Mutating a nanobody against an archaeal ribonucleoside-triphosphate reductase-like protein

The target is a ribonucleoside-triphosphate reductase-like protein from unclassified Candidatus Bathyarchaeota: MRIKGFVDLSMVDWDGHVVSVVWTPGCNFRCGFCFNKTLVLKPESLSDVPEEKVLSFLDANRRFLDGICITGGEPTLQPDLDVFCGKVKKLGLKVKLDSNGSNPAVLKSLISRGLIDYVALDVKAPLNPESYGRVTGVSSESLVERVKESISLLMNSGLDYEFRTTVVPGLHSEDDIRMICEDIRGAKRYVLQVYRPGDTIDPSFKMLKPPSREFMLKLAEIASKYVKEVRVRGLV

The starting binder is a nanobody, numbered sequentially rather than by an antibody scheme: QLQLVESGGGLVQAGGSLRLSCTASGSTYAMGWFRQGPGKEREFVAYILLSDGSTYYADSVKGRFTISRDNAKNTLYLQMNSLKSEDTAVYYCAANEDSPDHYLVWGKGTRVTVSS

Here is the predicted structure of the unmutated complex.
């Protein structure tokens, strides 16, 4: 599998777990607030991390690591994601997958084959082409239907999961979060992630301040009417 | 660069208690304790998420060790009670930086010796 980033140990990428993290190149979205600008736009400018280095580290540390988090751009774009997950599972380690939900067929295959243990699925906006186009740069009815399919797949899978929205000032309102929550009503877990400024795809987001604590807590209150467990991540 | 400074290690009799401290020089997303006993691999002990204060423990220390944090002092604590000889190790503070890369940073470690 192509790997462009590697963190050997993280306590923040899977709650209650100590994991390695890998970033895969490329994404089919163009979110202006995305921190992974180079991974998405110019992945060939980044040095490759040999898969063997990652697997060797996992094997050497399998007694204290719980597993790996696979993120990046969009990991489901990697044609050999399933092969890599299988290699990690053979070490007796768990796999968390971050995904934008645009490829429910890959998610279904990974779930049914027991190749992943947890999914964090991004729900970027209300599930309509206009809202998704505004937030992700991709306005497509078929894309939105694939994300809806991925949501339904996870909710019916028996797998542990979370739905996640990065809350960006000027892109997400209380009504937007309410609309998202209507689409994920009864989900096991919903995570409101605080936007933090960085080297984003759209430079105008670099100057935005994070949402206020009060706003994030208000959004969590709204979401709690729909979802069993609501968490806010990135409050500092 | 994020810096972690541990203290509180020492010699203690079995059944005794110690409190370890770790002060961070900057913002972190999570802080935790790891240990390496004589002739053993490094192992996880406990960690705390700064976002909501959630705590996680290795099974070997549950009910005996308590992790906590003083946000005002930017200091992580490990209260170790009912110490056993198996708890003898170098204890390392670790933290994920509050940055997009959230790289792990290690302290230099503090030695805990539990005598029988």
């Amino acid at each position: 599998m192509r790997i462009k980033g590697f963190v050997d140990l993280s306590m923040v990428d899977w709650d209650g777990h100590v994991v390695s993290v890998v970033w895969t190149p490329g994404c089919n979205f163009r979110c202006g607030f995305c921190f992974n600008k180079t991974l998405v736009l110019k992945p060939e400018s980044l040095s490759d991390v040999p898969e063997e280095k990652v697997l060797s580290f996992l094997d050497a540390n399998r007694r204290f690591l719980d597993g790996i988090c696979i993120t990046g751009g969009e990991p489901t774009l990697q044609p050999d994601l399933d092969v890599f997950c299988g290699k990690v599972k053979k070490l007796g380690l768990k796999v968390k997958l971050d995904s934008n939900g645009s490829n429910p067929a890959v998610l279904k295959s990974l779930i049914s084959r027991g190749l992943i243990d947890y999914v964090a699925l991004d729900v970027k906006a209300p599930l309509n082409p206009e809202s998704y186009g505004r937030v992700t740069g991709v306005s497509s009815e078929s894309l939105v239907e694939r994300v809806k399919e991925s949501i339904s797949l996870l909710m019916n899978s028996g797998l542990d999961y979370e739905f996640r929205t990065t809350v960006v000032p000027g892109l997400h309102s209380e009504d937007d979060i309410r609309m998202i929550c209507e689409d994920i009503r009864g989900a096991k877990r919903y995570v409101l992630q605080v936007y933090r400024p960085g080297d984003t795809i759209d430079p105008s987001f670099k100057m935005l301040k994070p949402p206020s604590r009060e706003f994030m807590l208000k959004l969590a209150e709204i979401a709690s009417k729909y979802v069993k467990e609501v968490r806010v991540r990135g409050l500092v | 660069q994020l810096q972690l400074v541990e203290s509180g290690g020492g010699l203690v009799q079995a059944g005794g208690s110690l409190r370890l401290s770790c002060t961070a020089s900057g913002s972190t997303y999570a802080m935790g304790w790891f240990r390496q006993g004589p002739g053993k691999e490094r192992e996880f002990v406990a960690y705390i998420l700064l976002s909501d204060g959630s705590t996680y423990y290795a099974d070997s220390v549950k009910g005996r060790f308590t992790i906590s944090r003083d946000n005002a002092k930017n200091t992580l604590y490990l209260q170790m009670n009912s110490l056993k000889s198996e708890d003898t190790a170098v204890y390392y503070c670790a933290a994920n930086e509050d940055s997009p890369d959230h790289y792990l940073v290690w302290g230099k470690g503090t030695r805990v010796t539990v005598s029988s």

Every structure and outcome here is a prediction, with no experimental measurement behind it.

1. Does mutating binder alanine 94 to valine increase predicted binding, decrease it, or leave it unchanged? It is essentially unchanged, so the starting design remains the running best. Ala94 only grazes target Met11, whereas the larger valine packs against it, and binder Trp106 gains contact with target Leu9. Binder Phe34, Leu49 and His102, however, lose their packing on target Met11, Val12 and Trp23, respectively, which may cancel the gains.

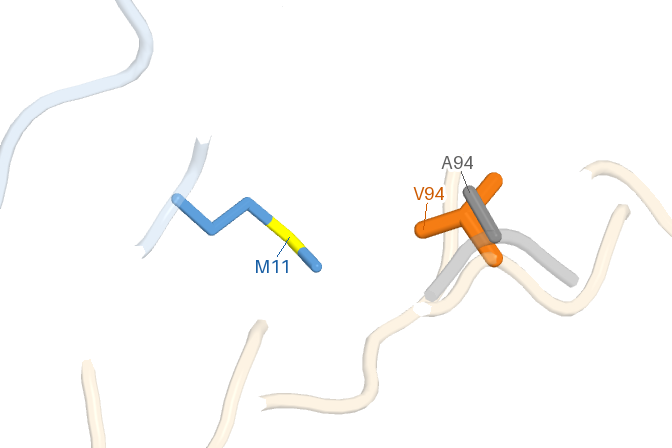
Alanine 94 to valine beside target Met11, with the old side chain gray, the new one orange and the target's residues blue. The close-ups each come from a single predicted structure, whose polar contacts are dashed; the discussion ignores those that don't recur across predictions.

2. Would changing binder tyrosine 56 to alanine make binding weaker or stronger than in the running best? Much weaker, by prediction. The tyrosine lies against Asp15 and Gly16 in a target loop, and without it the nanobody has no reliable modelled placement. A methyl group probably cannot cover the surface that the broad ring does.

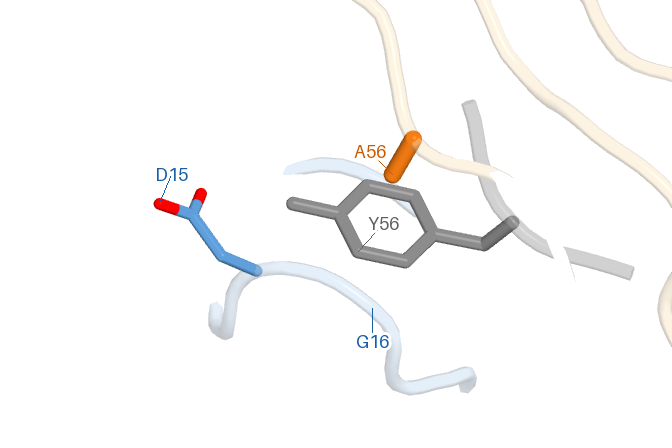
Tyrosine 56 to alanine, with target Asp15 and Gly16.

3. Should mutating binder leucine 49 to alanine be considered a downgrade? Yes, a predicted downgrade. Leu49 makes a hydrophobic contact with target Val12, which alanine is probably too short to keep. How this design would sit on the target is uncertain.

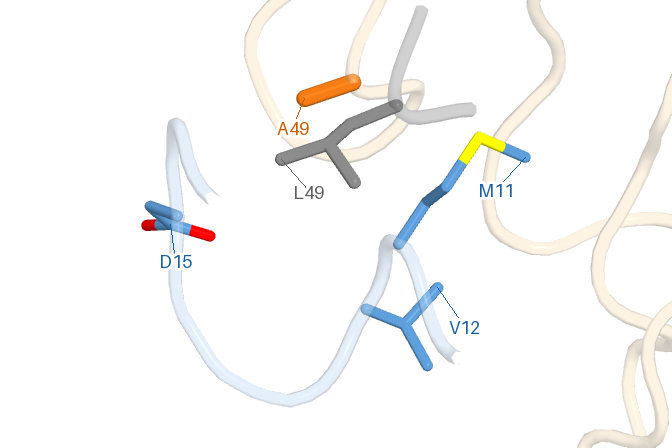
Leucine 49 to alanine, with target Met11, Val12 and Asp15.

4. What happens to predicted binding when binder alanine 30 is mutated to glycine? It decreases sharply. Ala30 rests against target Met11, and no convincing complex emerges with glycine. Removing the methyl group may both leave a gap beside the methionine and loosen the binder's backbone.

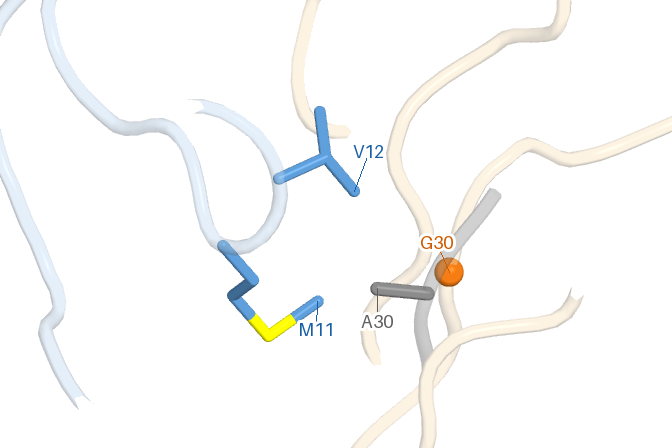
Alanine 30 to glycine, with target Met11 and Val12.

5. Would mutating binder alanine 94 to lysine weaken or strengthen binding? It is expected to weaken it greatly. Ala94 sits just within reach of target Met11, and the lysine design finds no dependable binding position. Since valine is tolerated here, the likely trouble is a long, charged side chain in hydrophobic surroundings.

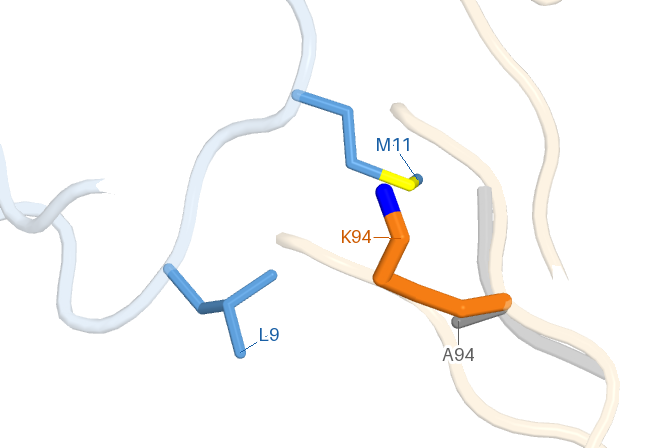
Alanine 94 to lysine, laid onto the earlier design's pose, with target Leu9 and Met11.

6. Is changing binder histidine 102 to methionine a step down from the running best? Yes, a large one in the predictions. His102 packs against target Val12, Asp13 and Trp23 and hydrogen-bonds to Asp13. The new design cannot be placed with confidence, perhaps because a flexible, nonpolar chain reproduces neither the ring's shape nor its polarity.

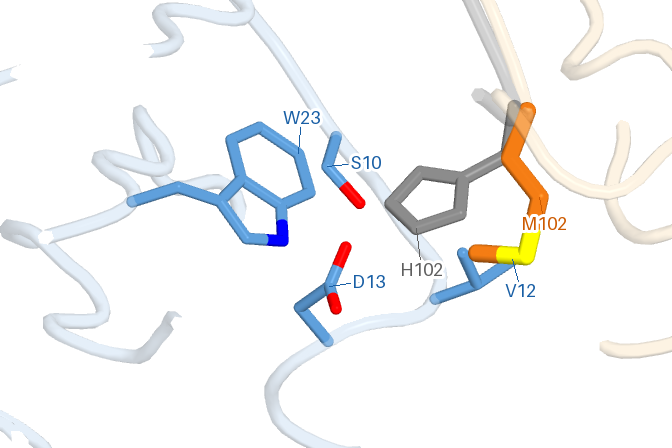
Histidine 102 to methionine, laid onto the earlier design's pose, with target Ser10, Val12, Asp13 and Trp23.

7. Does mutating binder asparagine 96 to aspartate raise predicted binding, lower it, or leave it alone? It stays about the same, and the mutation is not kept. Asn96 hydrogen-bonds to the backbone of target Leu9 and Met11 and touches Val12. Aspartate keeps the Met11 bond and the Val12 contact, loses the Leu9 bond and adds packing on Met11, while binder Leu49 loses contact with Val12. The similar shape seems to preserve enough of the fit.

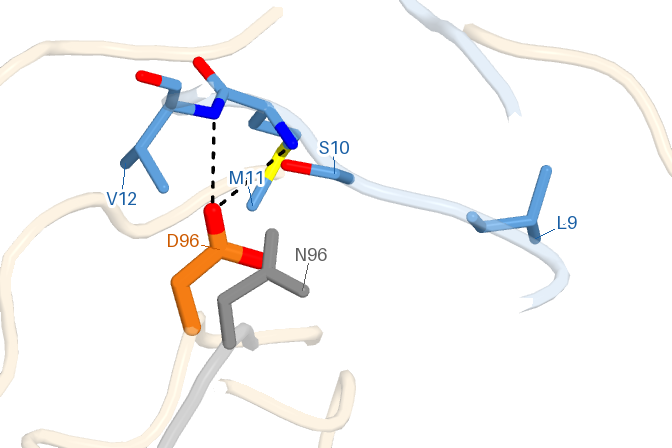
Asparagine 96 to aspartate, with target Leu9, Ser10, Met11 and Val12.

8. Would a design that changes binder serine 51 to aspartate bind more weakly or more strongly? Much more strongly, by prediction, and it becomes the running best. Ser51 only brushes target Gly234 and Leu235. Aspartate packs against target Arg233, forms a salt bridge with it and hydrogen-bonds to the backbone of Gly234. Binder Asp52 also pairs with Arg233, so the gain plausibly comes from matching an acidic loop to a positive side chain.

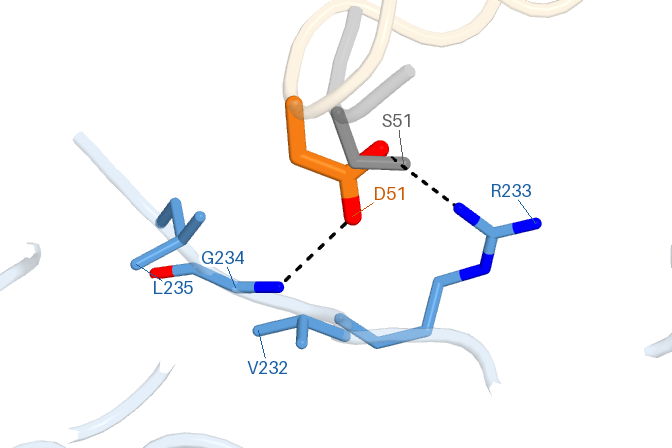
Serine 51 to aspartate, with target Val232, Arg233, Gly234 and Leu235.

9. Is it a downgrade to mutate binder tyrosine 47 to valine together with histidine 102 to isoleucine? Yes, a severe one is predicted. Tyr47 hydrogen-bonds to the backbone of target Met11, Gly16 and His17 and packs against Met11, Gly16 and Val18, while His102 engages target Val12, Asp13 and Trp23. Neither new side chain has a ring or can hydrogen-bond, and no trustworthy bound arrangement appears. This design cannot tell us how much each mutation costs.

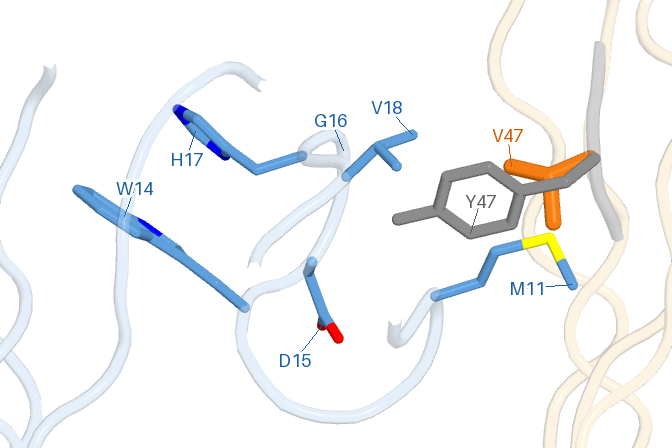
Tyrosine 47 to valine, laid onto the earlier design's pose, with target Met11 and Trp14 through Val18.

10. How does predicted binding respond to mutating binder tyrosine 47 to phenylalanine along with asparagine 96 to phenylalanine? It falls steeply. Both original side chains hydrogen-bond to the target's backbone, Tyr47 at Met11, Gly16 and His17, and Asn96 at Leu9 and Met11. Phenylalanine cannot do this and may be too bulky at position 96. The modelled complex is unreliable, and either mutation could be responsible.

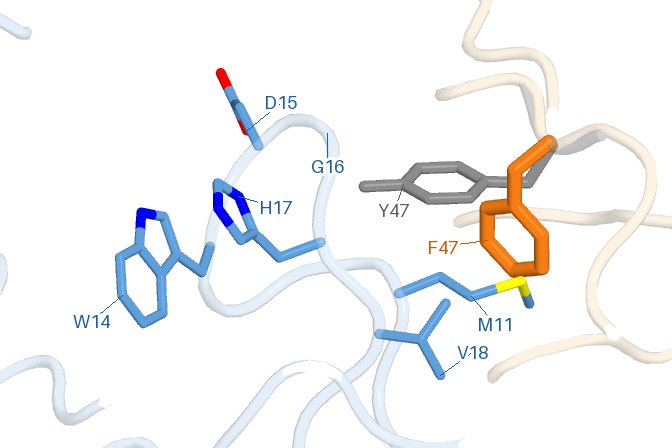
Tyrosine 47 to phenylalanine, laid onto the earlier design's pose, with target Met11 and Trp14 through Val18.

11. Would mutating only binder tyrosine 47 to phenylalanine give weaker or stronger binding than the running best? Far weaker, as computed. The ring still packs against target Met11, Gly16 and Val18, and against His17 too, but the backbone hydrogen bonds disappear with the hydroxyl. Farther away, binder Asp51 loses its packing on target Arg233 and its bond to Gly234, and binder Asp52 loses its salt bridge. The hydroxyl thus appears to help position the whole nanobody.

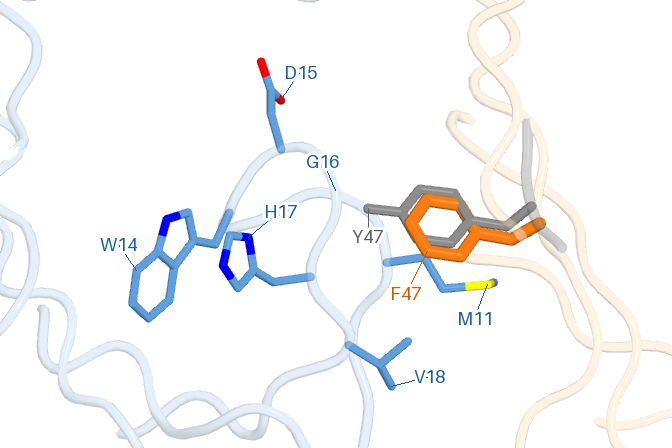
Tyrosine 47 to phenylalanine, with target Met11 and Trp14 through Val18.

12. Should changing binder leucine 104 to serine count as a downgrade? No, it is a large predicted upgrade and becomes the running best, carrying Asp51 with it. Serine keeps leucine's contact with target Leu9 and adds a hydrogen bond to target Asp8, which may be why a small polar residue suits this spot. Binder Phe34 gains packing on Leu9, and binder Glu41 on target Arg233's fellow arginine, Arg63. The design improves even though binder Asp51 and Asp52 lose their hold on Arg233.

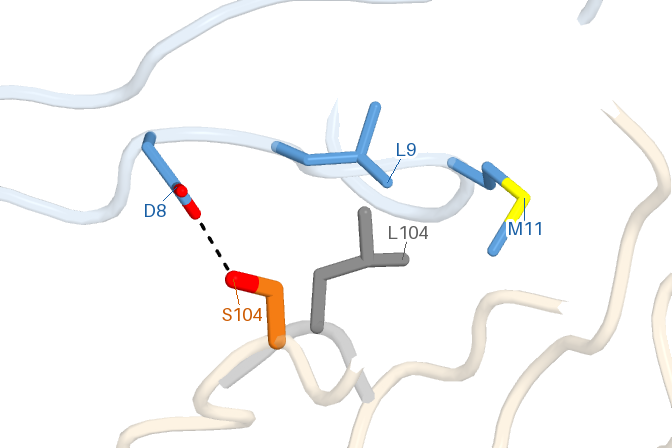
Leucine 104 to serine, with target Asp8, Leu9 and Met11.

13. Is predicted binding increased, decreased or unchanged by mutating binder tyrosine 29 to glutamate? Roughly unchanged, so the running best stands. Tyr29 hydrogen-bonds to target Arg196 in the starting design, but by now it only skims that residue and target Val12. Glutamate does the same and forms no salt bridge, suggesting that merely putting opposite charges near each other is not enough.

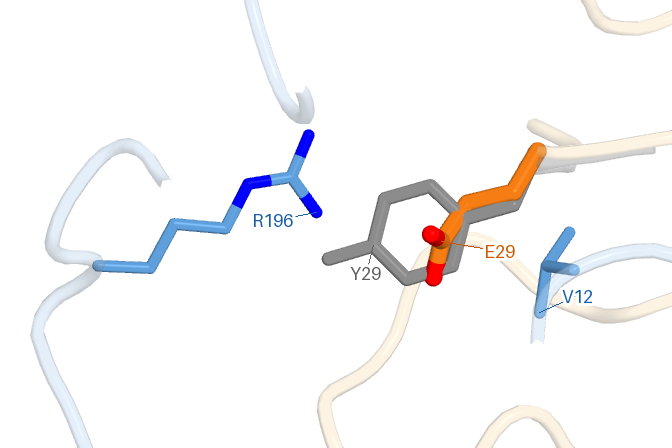
Tyrosine 29 to glutamate, with target Val12 and Arg196.

14. Would mutating binder tyrosine 29 to alanine and leucine 50 to valine weaken binding or strengthen it? Strengthen it, the prediction says, and both mutations enter the running best. Ala29 has only a glancing contact with target Val12, and neither residue at position 50 touches the target consistently. Binder Asp51 and Asp52 regain their salt bridges to target Arg233, while binder His102 loses its hydrogen bond to target Asp13. The benefit looks indirect and cannot be assigned to either mutation alone.

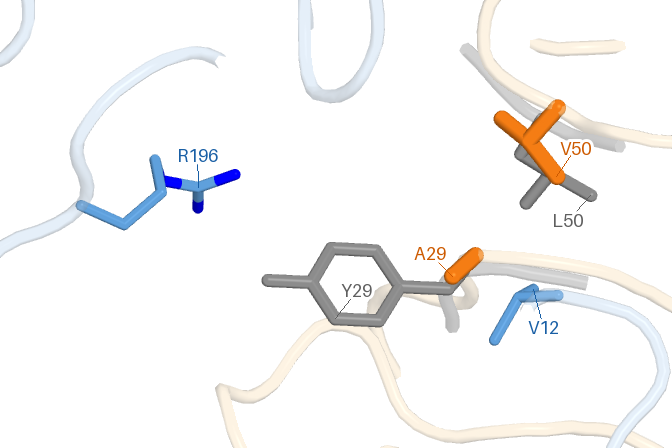
Tyrosine 29 to alanine and leucine 50 to valine, with target Val12 and Arg196.

15. Is mutating binder tyrosine 56 to leucine a step down? Yes, a large predicted one, and it is not kept. The nanobody sits differently, with Leu56 against target Phe57 and Phe64 instead of Asp15 and Gly16. Taken with the alanine result, this suggests that tyrosine's flat ring fits that loop in a way these aliphatic side chains do not.

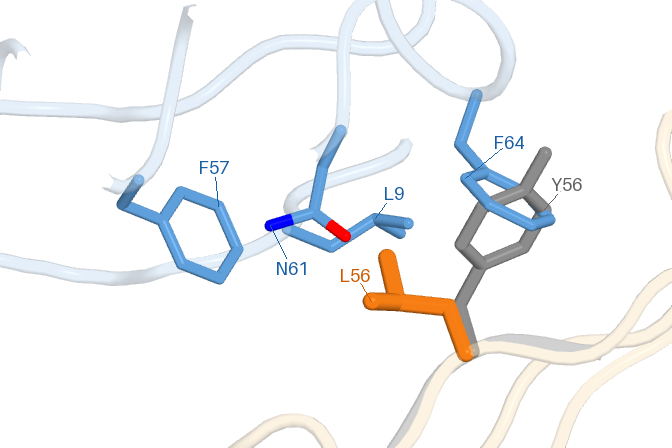
Tyrosine 56 to leucine, with the old binder laid onto the new pose beside target Leu9, Phe57, Asn61 and Phe64.

The best design overall combines tyrosine 29 to alanine, leucine 50 to valine, serine 51 to aspartate and leucine 104 to serine. It has a confidently modelled interface and is predicted to bind far better than the start.

Its sequence is: QLQLVESGGGLVQAGGSLRLSCTASGSTAAMGWFRQGPGKEREFVAYILVDDGSTYYADSVKGRFTISRDNAKNTLYLQMNSLKSEDTAVYYCAANEDSPDHYSVWGKGTRVTVSS

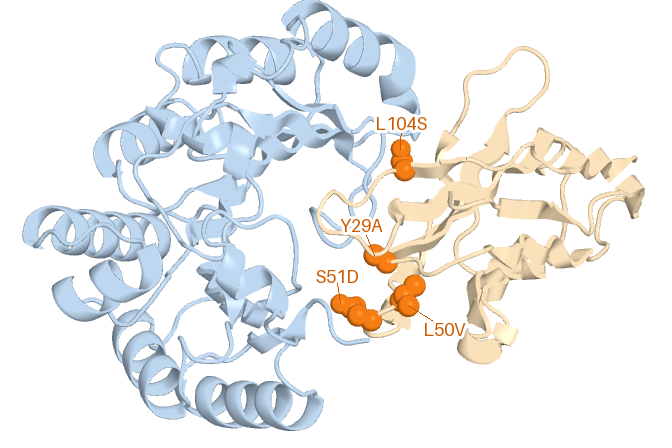
The final complex, with the target pale blue, the binder pale orange and the side chains that differ from the start as orange spheres.

The predictions favor a binder that grips the target's loop from Asp8 to Val18 with both packing and hydrogen bonds. On the binder, that means tyrosine at 47 to bond to the loop's backbone, tyrosine at 56 over Asp15 and Gly16, and nonpolar Ala30, Phe34 and Leu49 against Leu9, Met11, Val12 and Val18. They also favor histidine at 102, asparagine or aspartate at 96, and a small polar serine at 104 beside target Asp8. Beyond that loop, acidic binder residues suit the target's arginines, with Asp51 and Asp52 facing Arg233, Asp98 facing Arg196, and Glu43 facing Arg63.

The same predictions argue against removing the hydroxyl at binder position 47, replacing the rings at 56 or 102 with aliphatic side chains, trimming the side chains at 30 or 49, and putting a long, charged residue at 94.